Antibody Variants Against Glycine Cleavage System H Protein

The target is glycine cleavage system H protein: MNIPDNLRYTKDHEWIKLLEDGLTALVGITDFAQSELGDIVFVETKPVGTKVAAHGTFGTVEAVKTVADLFAPAAGEIVEVNAGLDDAAIVNSDPYNEGWIVKMKLDNPADVEALLSPADYSALIGE

The starting antibody Fv, with heavy (HC) and light (LC) chains each numbered sequentially, is: VH: EVTLKESGPALVKPTQTLTLTCTFSGFSATSSSFSIGWIRQPPGKALEWLANIYRNDYKFYNPSLKNRLTISKDTSKNQVVLTMTNMDPVDTATYYCARLYLKYMVVWGQGTMVTVSS VL: DIQMTQSPSSLSASVGDRVTITCLASEDIHDYLAWYQQKPGKAPKLLIYAAGTLQSGVPSRFSGSGSGTDYTLTISSLQPEDFATYYCQQAYEVTLTFGGGTKVEIK

Predicted starting complex, target first:
Amino acid sequence: MNIPDNLRYTKDHEWIKLLEDGLTALVGITDFAQSELGDIVFVETKPVGTKVAAHGTFGTVEAVKTVADLFAPAAGEIVEVNAGLDDAAIVNSDPYNEGWIVKMKLDNPADVEALLSPADYSALIGE
Amino acid sequence: EVTLKESGPALVKPTQTLTLTCTFSGFSATSSSFSIGWIRQPPGKALEWLANIYRNDYKFYNPSLKNRLTISKDTSKNQVVLTMTNMDPVDTATYYCARLYLKYMVVWGQGTMVTVSS
Amino acid sequence: DIQMTQSPSSLSASVGDRVTITCLASEDIHDYLAWYQQKPGKAPKLLIYAAGTLQSGVPSRFSGSGSGTDYTLTISSLQPEDFATYYCQQAYEVTLTFGGGTKVEIK
Repeated sequence: MNIPDNLRYTKDHEWIKLLEDGLTALVGITDFAQSELGDIVFVETKPVGTKVAAHGTFGTVEAVKTVADLFAPAAGEIVEVNAGLDDAAIVNSDPYNEGWIVKMKLDNPADVEALLSPADYSALIGE
Repeated sequence: EVTLKESGPALVKPTQTLTLTCTFSGFSATSSSFSIGWIRQPPGKALEWLANIYRNDYKFYNPSLKNRLTISKDTSKNQVVLTMTNMDPVDTATYYCARLYLKYMVVWGQGTMVTVSS
Repeated sequence: DIQMTQSPSSLSASVGDRVTITCLASEDIHDYLAWYQQKPGKAPKLLIYAAGTLQSGVPSRFSGSGSGTDYTLTISSLQPEDFATYYCQQAYEVTLTFGGGTKVEIK
């Protein structure tokens, strides 16, 4: 499983990438999560402007095998939804780059540092 | 404003193939959230899911019936078609199509009664 | 396949009664549960999705609760128009399954 070194992770298999402005972040699901879900047919998100608490639901993934909630890694506001999700298969093929789901303006960007490191996440999924 | 309407024969003889058409409006067959399913209900009995189809042409069937069912769509006509082979009197039921959203059946057609008898 | 066991299969109640219907899933369905109401000769109508969220236009006397494998539909004060059959449905896995239904009849 691919686990990039420049991201932070959650126990619910989301990743977060703090952007260069130090205020906003991209959020998606891990390579492990997409492999466990199988082919993704639809991604629903809450609309731009929605405020979401840490571990609050920001959307839903409908996959062939099952449906799964998307949980926010940190508290913030949805400021952008990936227009590329019209082709939901990008979440399967490129989960860490083209397959990002939302951009969030974080309430407290420092919260990202408390999330799972790549090593801790690797241990969680038995890698 | 989403509507669905089932059409097809009211009477089918045993061993024949049933073809049902679901004509829909108020949402697009090209939408990323597009999904239509078929459900049946024998008189006085519970609901039974049969099949569904997604925009990307993924198709899923009730495992107990999968060898008898085929679902397809015609996006240009806003139609989804279900065929069911080798009909038997136990298949007598009202057949519904429905719009699915995250696998919830959010809008139902009015249903069409299909009787299978000699 | 996830099997849905609905109870009771029928009940008799009076207008104004509190009615509770139970749905048990054979495995965890993670709150991906819907409740439908069906009146005789009519198509089912979605009442509740995601275990507890009311569909638009559904009266507030309807509520859904539960988690994991155990789910409940409650009608807080039964009205004449609520005499119907109610179905639960899991929306978690690819094979969609319904409960056997609960017929609510006038006493």

All structures and binding outcomes here are computed predictions, not measurements.

What happens with asparagine in place of LC Tyr32, which lies against target Thr60, Val67 and Ala68 and hydrogen-bonds to Asp69? The variant is predicted to bind far worse than the starting design, which remains the current lead. No reliable binding arrangement emerges; a short, neutral amide may be unable to engage this patch.

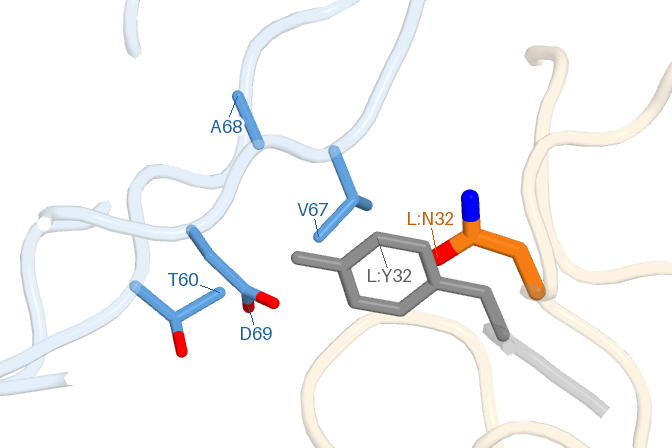
Asparagine (orange) in place of LC Tyr32 (gray), with target Thr60, Val67, Ala68 and Asp69 (blue). Throughout, dashed lines are the polar contacts of just the one model drawn; only those that persist from model to model count as bonds in the text.

HC Tyr58 hydrogen-bonds to target Asp39 and covers Val41 and Val64, so how does alanine in its place fare? Predicted binding is far worse. The modelled complex is uncertain, but a methyl group probably leaves the two hydrophobic valines exposed, and it cannot supply the hydrogen bond.

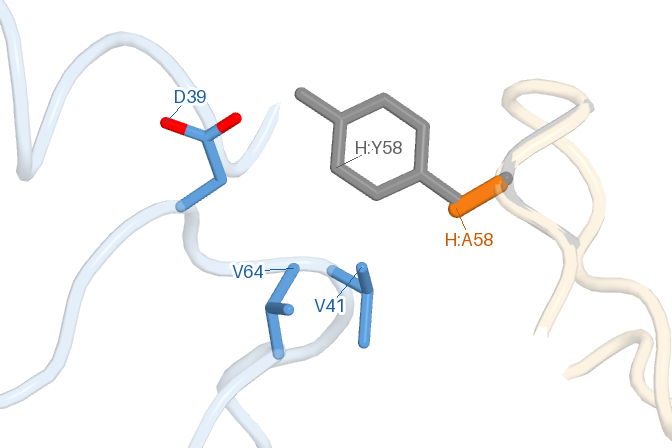
Alanine in place of HC Tyr58, overlaid on the earlier design's pose, with target Asp39, Val41 and Val64.

What about glutamine in place of HC Lys103, which forms a salt bridge with target Glu62 and rests against Val67? This variant is predicted to bind worse. Glutamine finds no lasting contact, HC Tyr101 loses its hydrogen bond to target Glu44, and LC Tyr32 parts from target Ala68. The positive charge likely anchors the loop and steadies its neighbours.

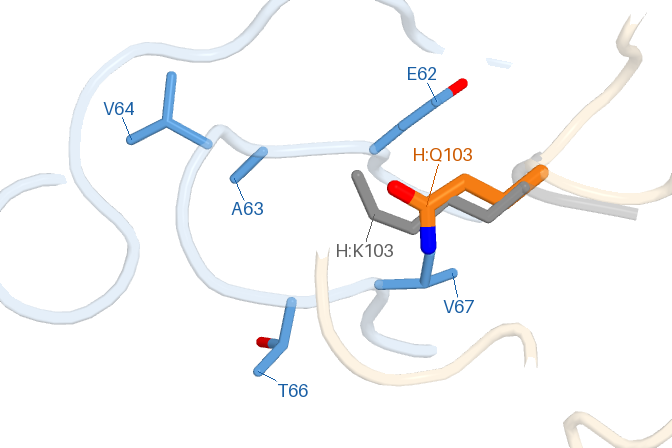
Glutamine in place of HC Lys103, with target Glu62, Ala63, Val64, Thr66 and Val67.

How does lysine in place of LC Tyr32 compare, given the ring's contacts with target Thr60, Val67, Ala68 and Asp69? It is predicted to bind far better, and this variant becomes the current lead. Lysine keeps the Val67 contact and forms a salt bridge with Asp69. Reach and positive charge, both missing from asparagine, seem to matter more here than broad aromatic coverage.

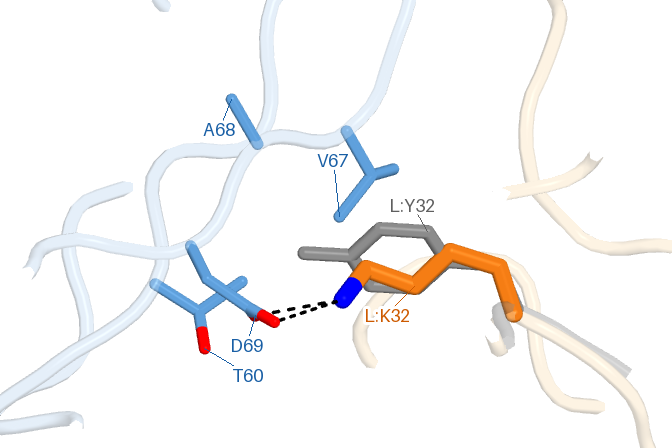
Lysine in place of LC Tyr32, with target Thr60, Val67, Ala68 and Asp69.

HC Ser33 sits against target Phe42; what does isoleucine in its place do? The mutation makes predicted binding far worse than the current lead's, and the antibody cannot be placed with confidence. Although a hydrophobic group can suit phenylalanine, the branched side chain may be too bulky for this space.

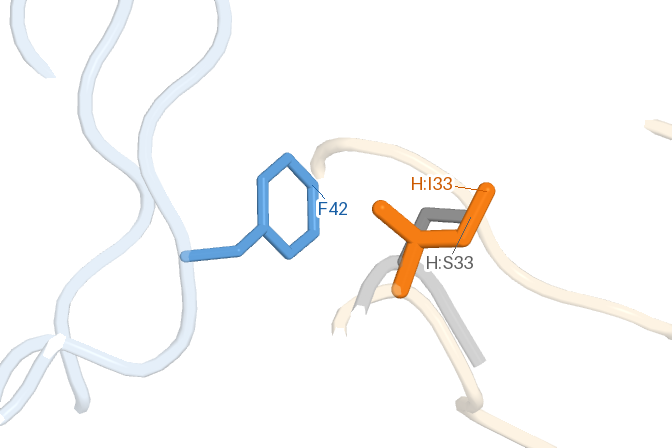
Isoleucine in place of HC Ser33, with target Phe42.

What follows from aspartate in place of HC Tyr58, the ring spanning target Asp39, Val41 and Val64? The variant is predicted to bind far worse, with no dependable structure to inspect. Aspartate may repel Asp39, but since neutral alanine also fares badly, losing the large ring is the likelier shared cause.

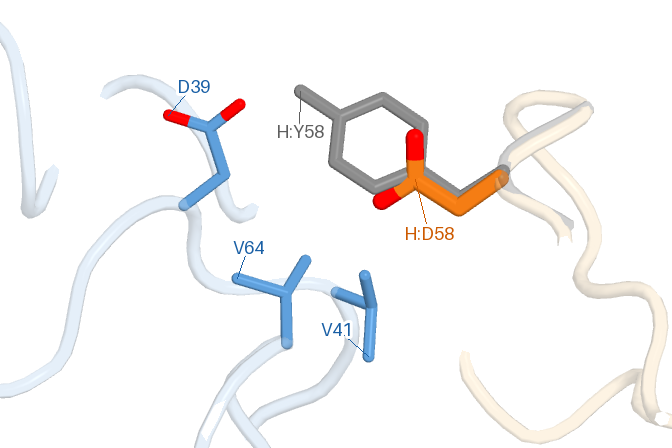
Aspartate in place of HC Tyr58, overlaid on the earlier design's pose, with target Asp39, Val41 and Val64.

And proline in place of HC Phe60, which leans on target Val64? Predicted to bind far better, this variant takes over as the current lead, retaining LC Lys32. Proline only grazes Val64, but HC Lys103 gains hydrogen bonds to the backbone of target Ala63 and Val64. It also settles against target Thr66, while LC Tyr92 loses its packing there. The benefit is probably indirect, with the smaller, rigid residue letting the interface seat differently.

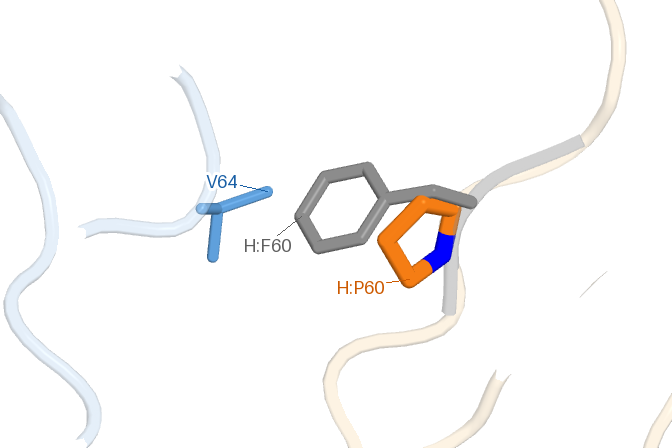
Proline in place of HC Phe60, with target Val64.

HC Tyr101 presses against target Phe42 and hydrogen-bonds to Glu44, so what comes of glycine in its place? Binding is predicted to be far worse. No trustworthy arrangement results, plausibly because glycine removes both ring and hydroxyl while making the loop more flexible.

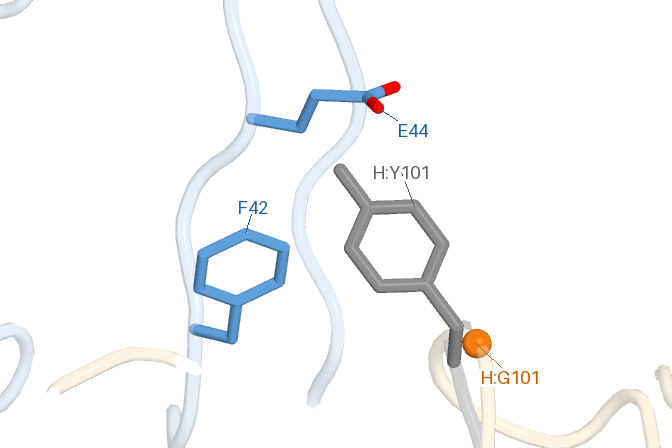
Glycine in place of HC Tyr101, overlaid on the earlier design's pose, with target Phe42 and Glu44.

What is the effect of lysine in place of HC Arg55, which meets target Asp86 through packing, a salt bridge and a hydrogen bond to its backbone? Predicted binding is about the same, and the current lead keeps arginine. Lysine preserves both polar interactions, suggesting that either long, positive side chain serves.

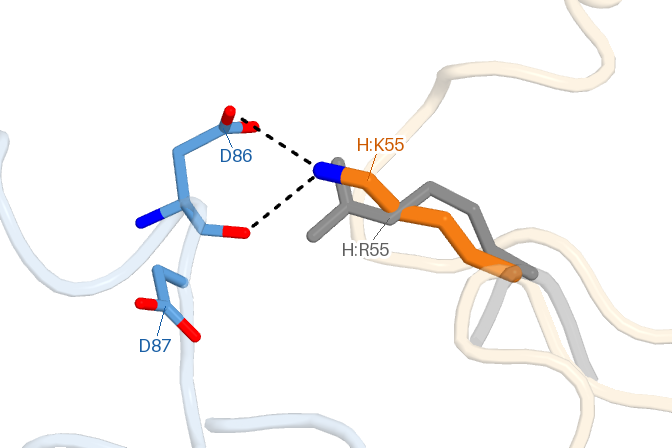
Lysine in place of HC Arg55, with target Asp86 and Asp87.

How about isoleucine in place of HC Tyr54, which contacts target Val41 and Glu62 and hydrogen-bonds to the latter? This variant is predicted to bind worse. Isoleucine holds on to Val41 alone, and HC Arg55 loses its salt bridge with target Asp86. The site appears to need a polar tip as well as hydrophobic bulk.

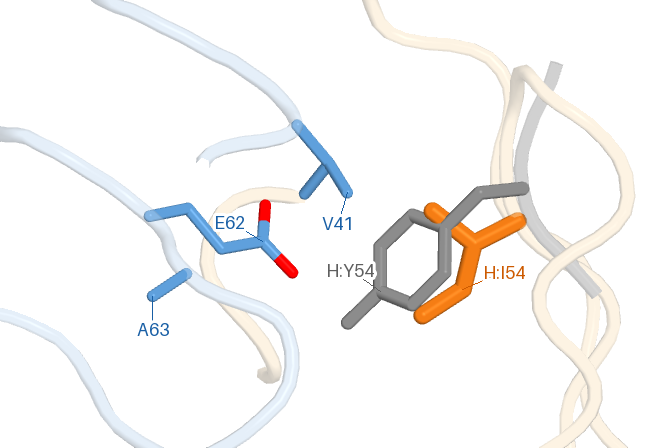
Isoleucine in place of HC Tyr54, with target Val41, Glu62 and Ala63.

HC Asn56 only brushes target Ile40 and Val41; what happens with isoleucine in its place? The prediction is for far worse binding. Isoleucine does settle onto Val41, but HC Tyr58 loses its contacts with target Val41 and Asp39, including the hydrogen bond. The new side chain seems to displace a more valuable neighbour.

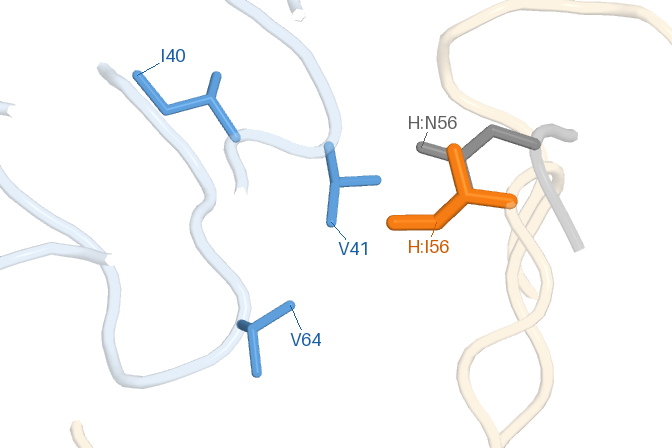
Isoleucine in place of HC Asn56, with target Ile40, Val41 and Val64.

What about phenylalanine in place of LC Tyr92, whose backbone hydrogen-bonds to target Thr66 and Val67? The variant is predicted to bind about as well as the current lead and is not carried forward. Both backbone bonds persist, so the hydroxyl looks dispensable.

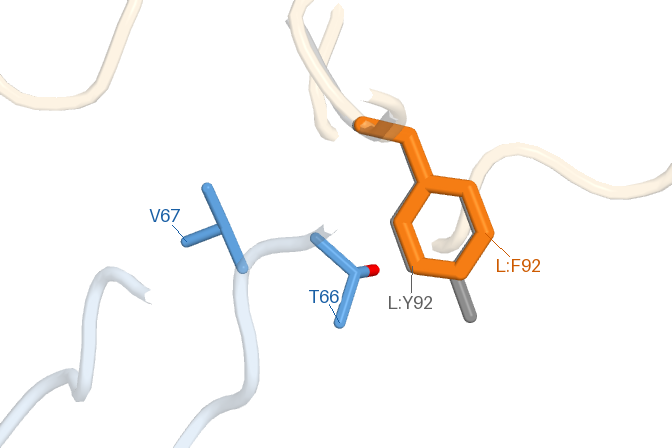
Phenylalanine in place of LC Tyr92, with target Thr66 and Val67.

LC Thr95 has no consistent contact with the target, so how does proline in its place fare? This variant is predicted to bind better and becomes the current lead. Proline makes no stable contact either, but HC Pro60 now rests on target Val64 and LC Glu93 on target Thr66, while LC Val94 leaves Val64. Proline may stiffen the loop in a shape that suits the target.

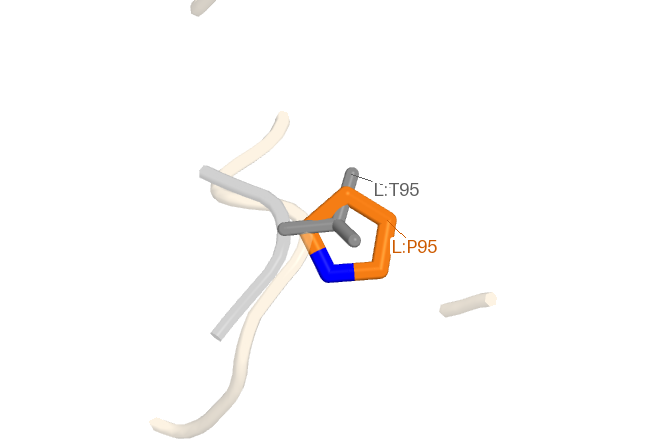
Proline in place of LC Thr95.

What does leucine do in place of LC Tyr92, with its main-chain bonds to target Thr66 and Val67? Predicted binding hardly changes, and the current lead stands. The same two bonds form, which suggests that an aromatic ring is unnecessary.

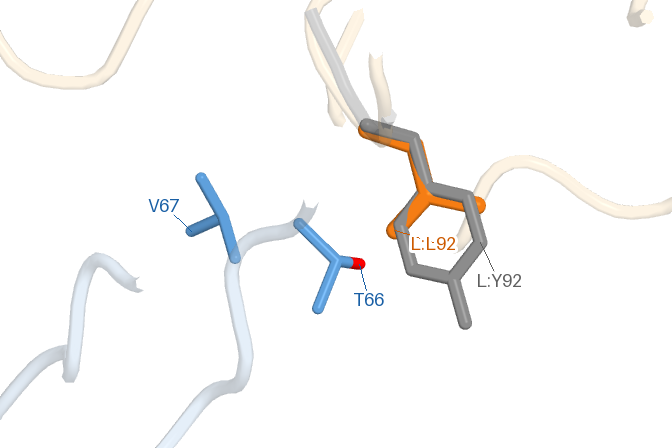
Leucine in place of LC Tyr92, with target Thr66 and Val67.

And arginine in place of LC Tyr92, at those same backbone links to target Thr66 and Val67? It is predicted to bind about equally well, so tyrosine stays. Arginine keeps both links and adds a hydrogen bond to the Val67 backbone, without evident benefit. This position apparently works through its main chain.

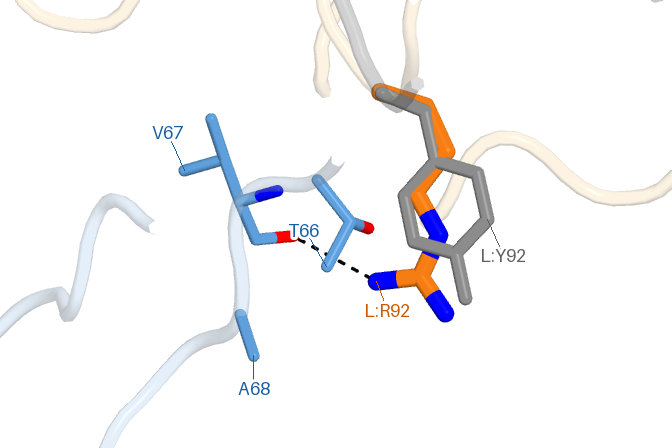
Arginine in place of LC Tyr92, with target Thr66, Val67 and Ala68.

The best design overall, predicted to bind far better than the start and with a confidently modelled interface, carries lysine in place of LC Tyr32, proline in place of HC Phe60 and proline in place of LC Thr95: VH: EVTLKESGPALVKPTQTLTLTCTFSGFSATSSSFSIGWIRQPPGKALEWLANIYRNDYKPYNPSLKNRLTISKDTSKNQVVLTMTNMDPVDTATYYCARLYLKYMVVWGQGTMVTVSS VL: DIQMTQSPSSLSASVGDRVTITCLASEDIHDKLAWYQQKPGKAPKLLIYAAGTLQSGVPSRFSGSGSGTDYTLTISSLQPEDFATYYCQQAYEVPLTFGGGTKVEIK

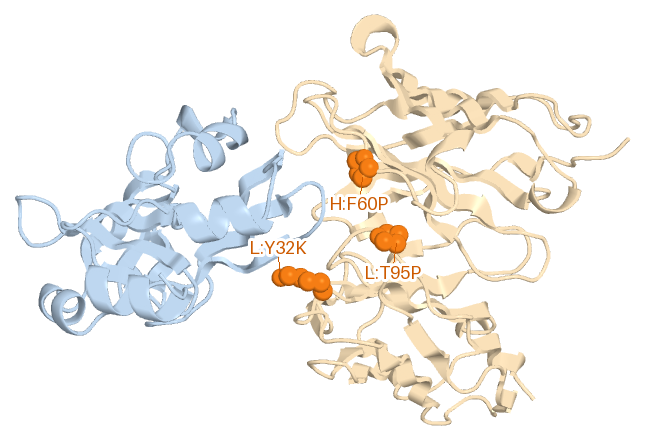
The final complex, with the target pale blue, the binder pale orange and side chains that differ from the start as orange spheres.

Against this target, the predictions favor long, positive side chains facing three acidic residues: LC Lys32 at target Asp69, HC Lys103 at target Glu62, and arginine or lysine at HC position 55 for target Asp86. They also favor tyrosines where hydrophobic and acidic surfaces meet, with HC Tyr54 on target Val41 and Glu62, HC Tyr58 on target Asp39, Val41 and Val64, and HC Tyr101 on target Phe42 and Glu44.

Prolines at HC position 60 and LC position 95 improve predicted binding, probably by positioning other residues, while LC position 92 bonds through its backbone and accepts varied side chains. The changes to avoid are trading those three tyrosines for smaller residues, putting neutral amides where the two lysines sit, and adding branched bulk at HC Ser33 or HC Asn56.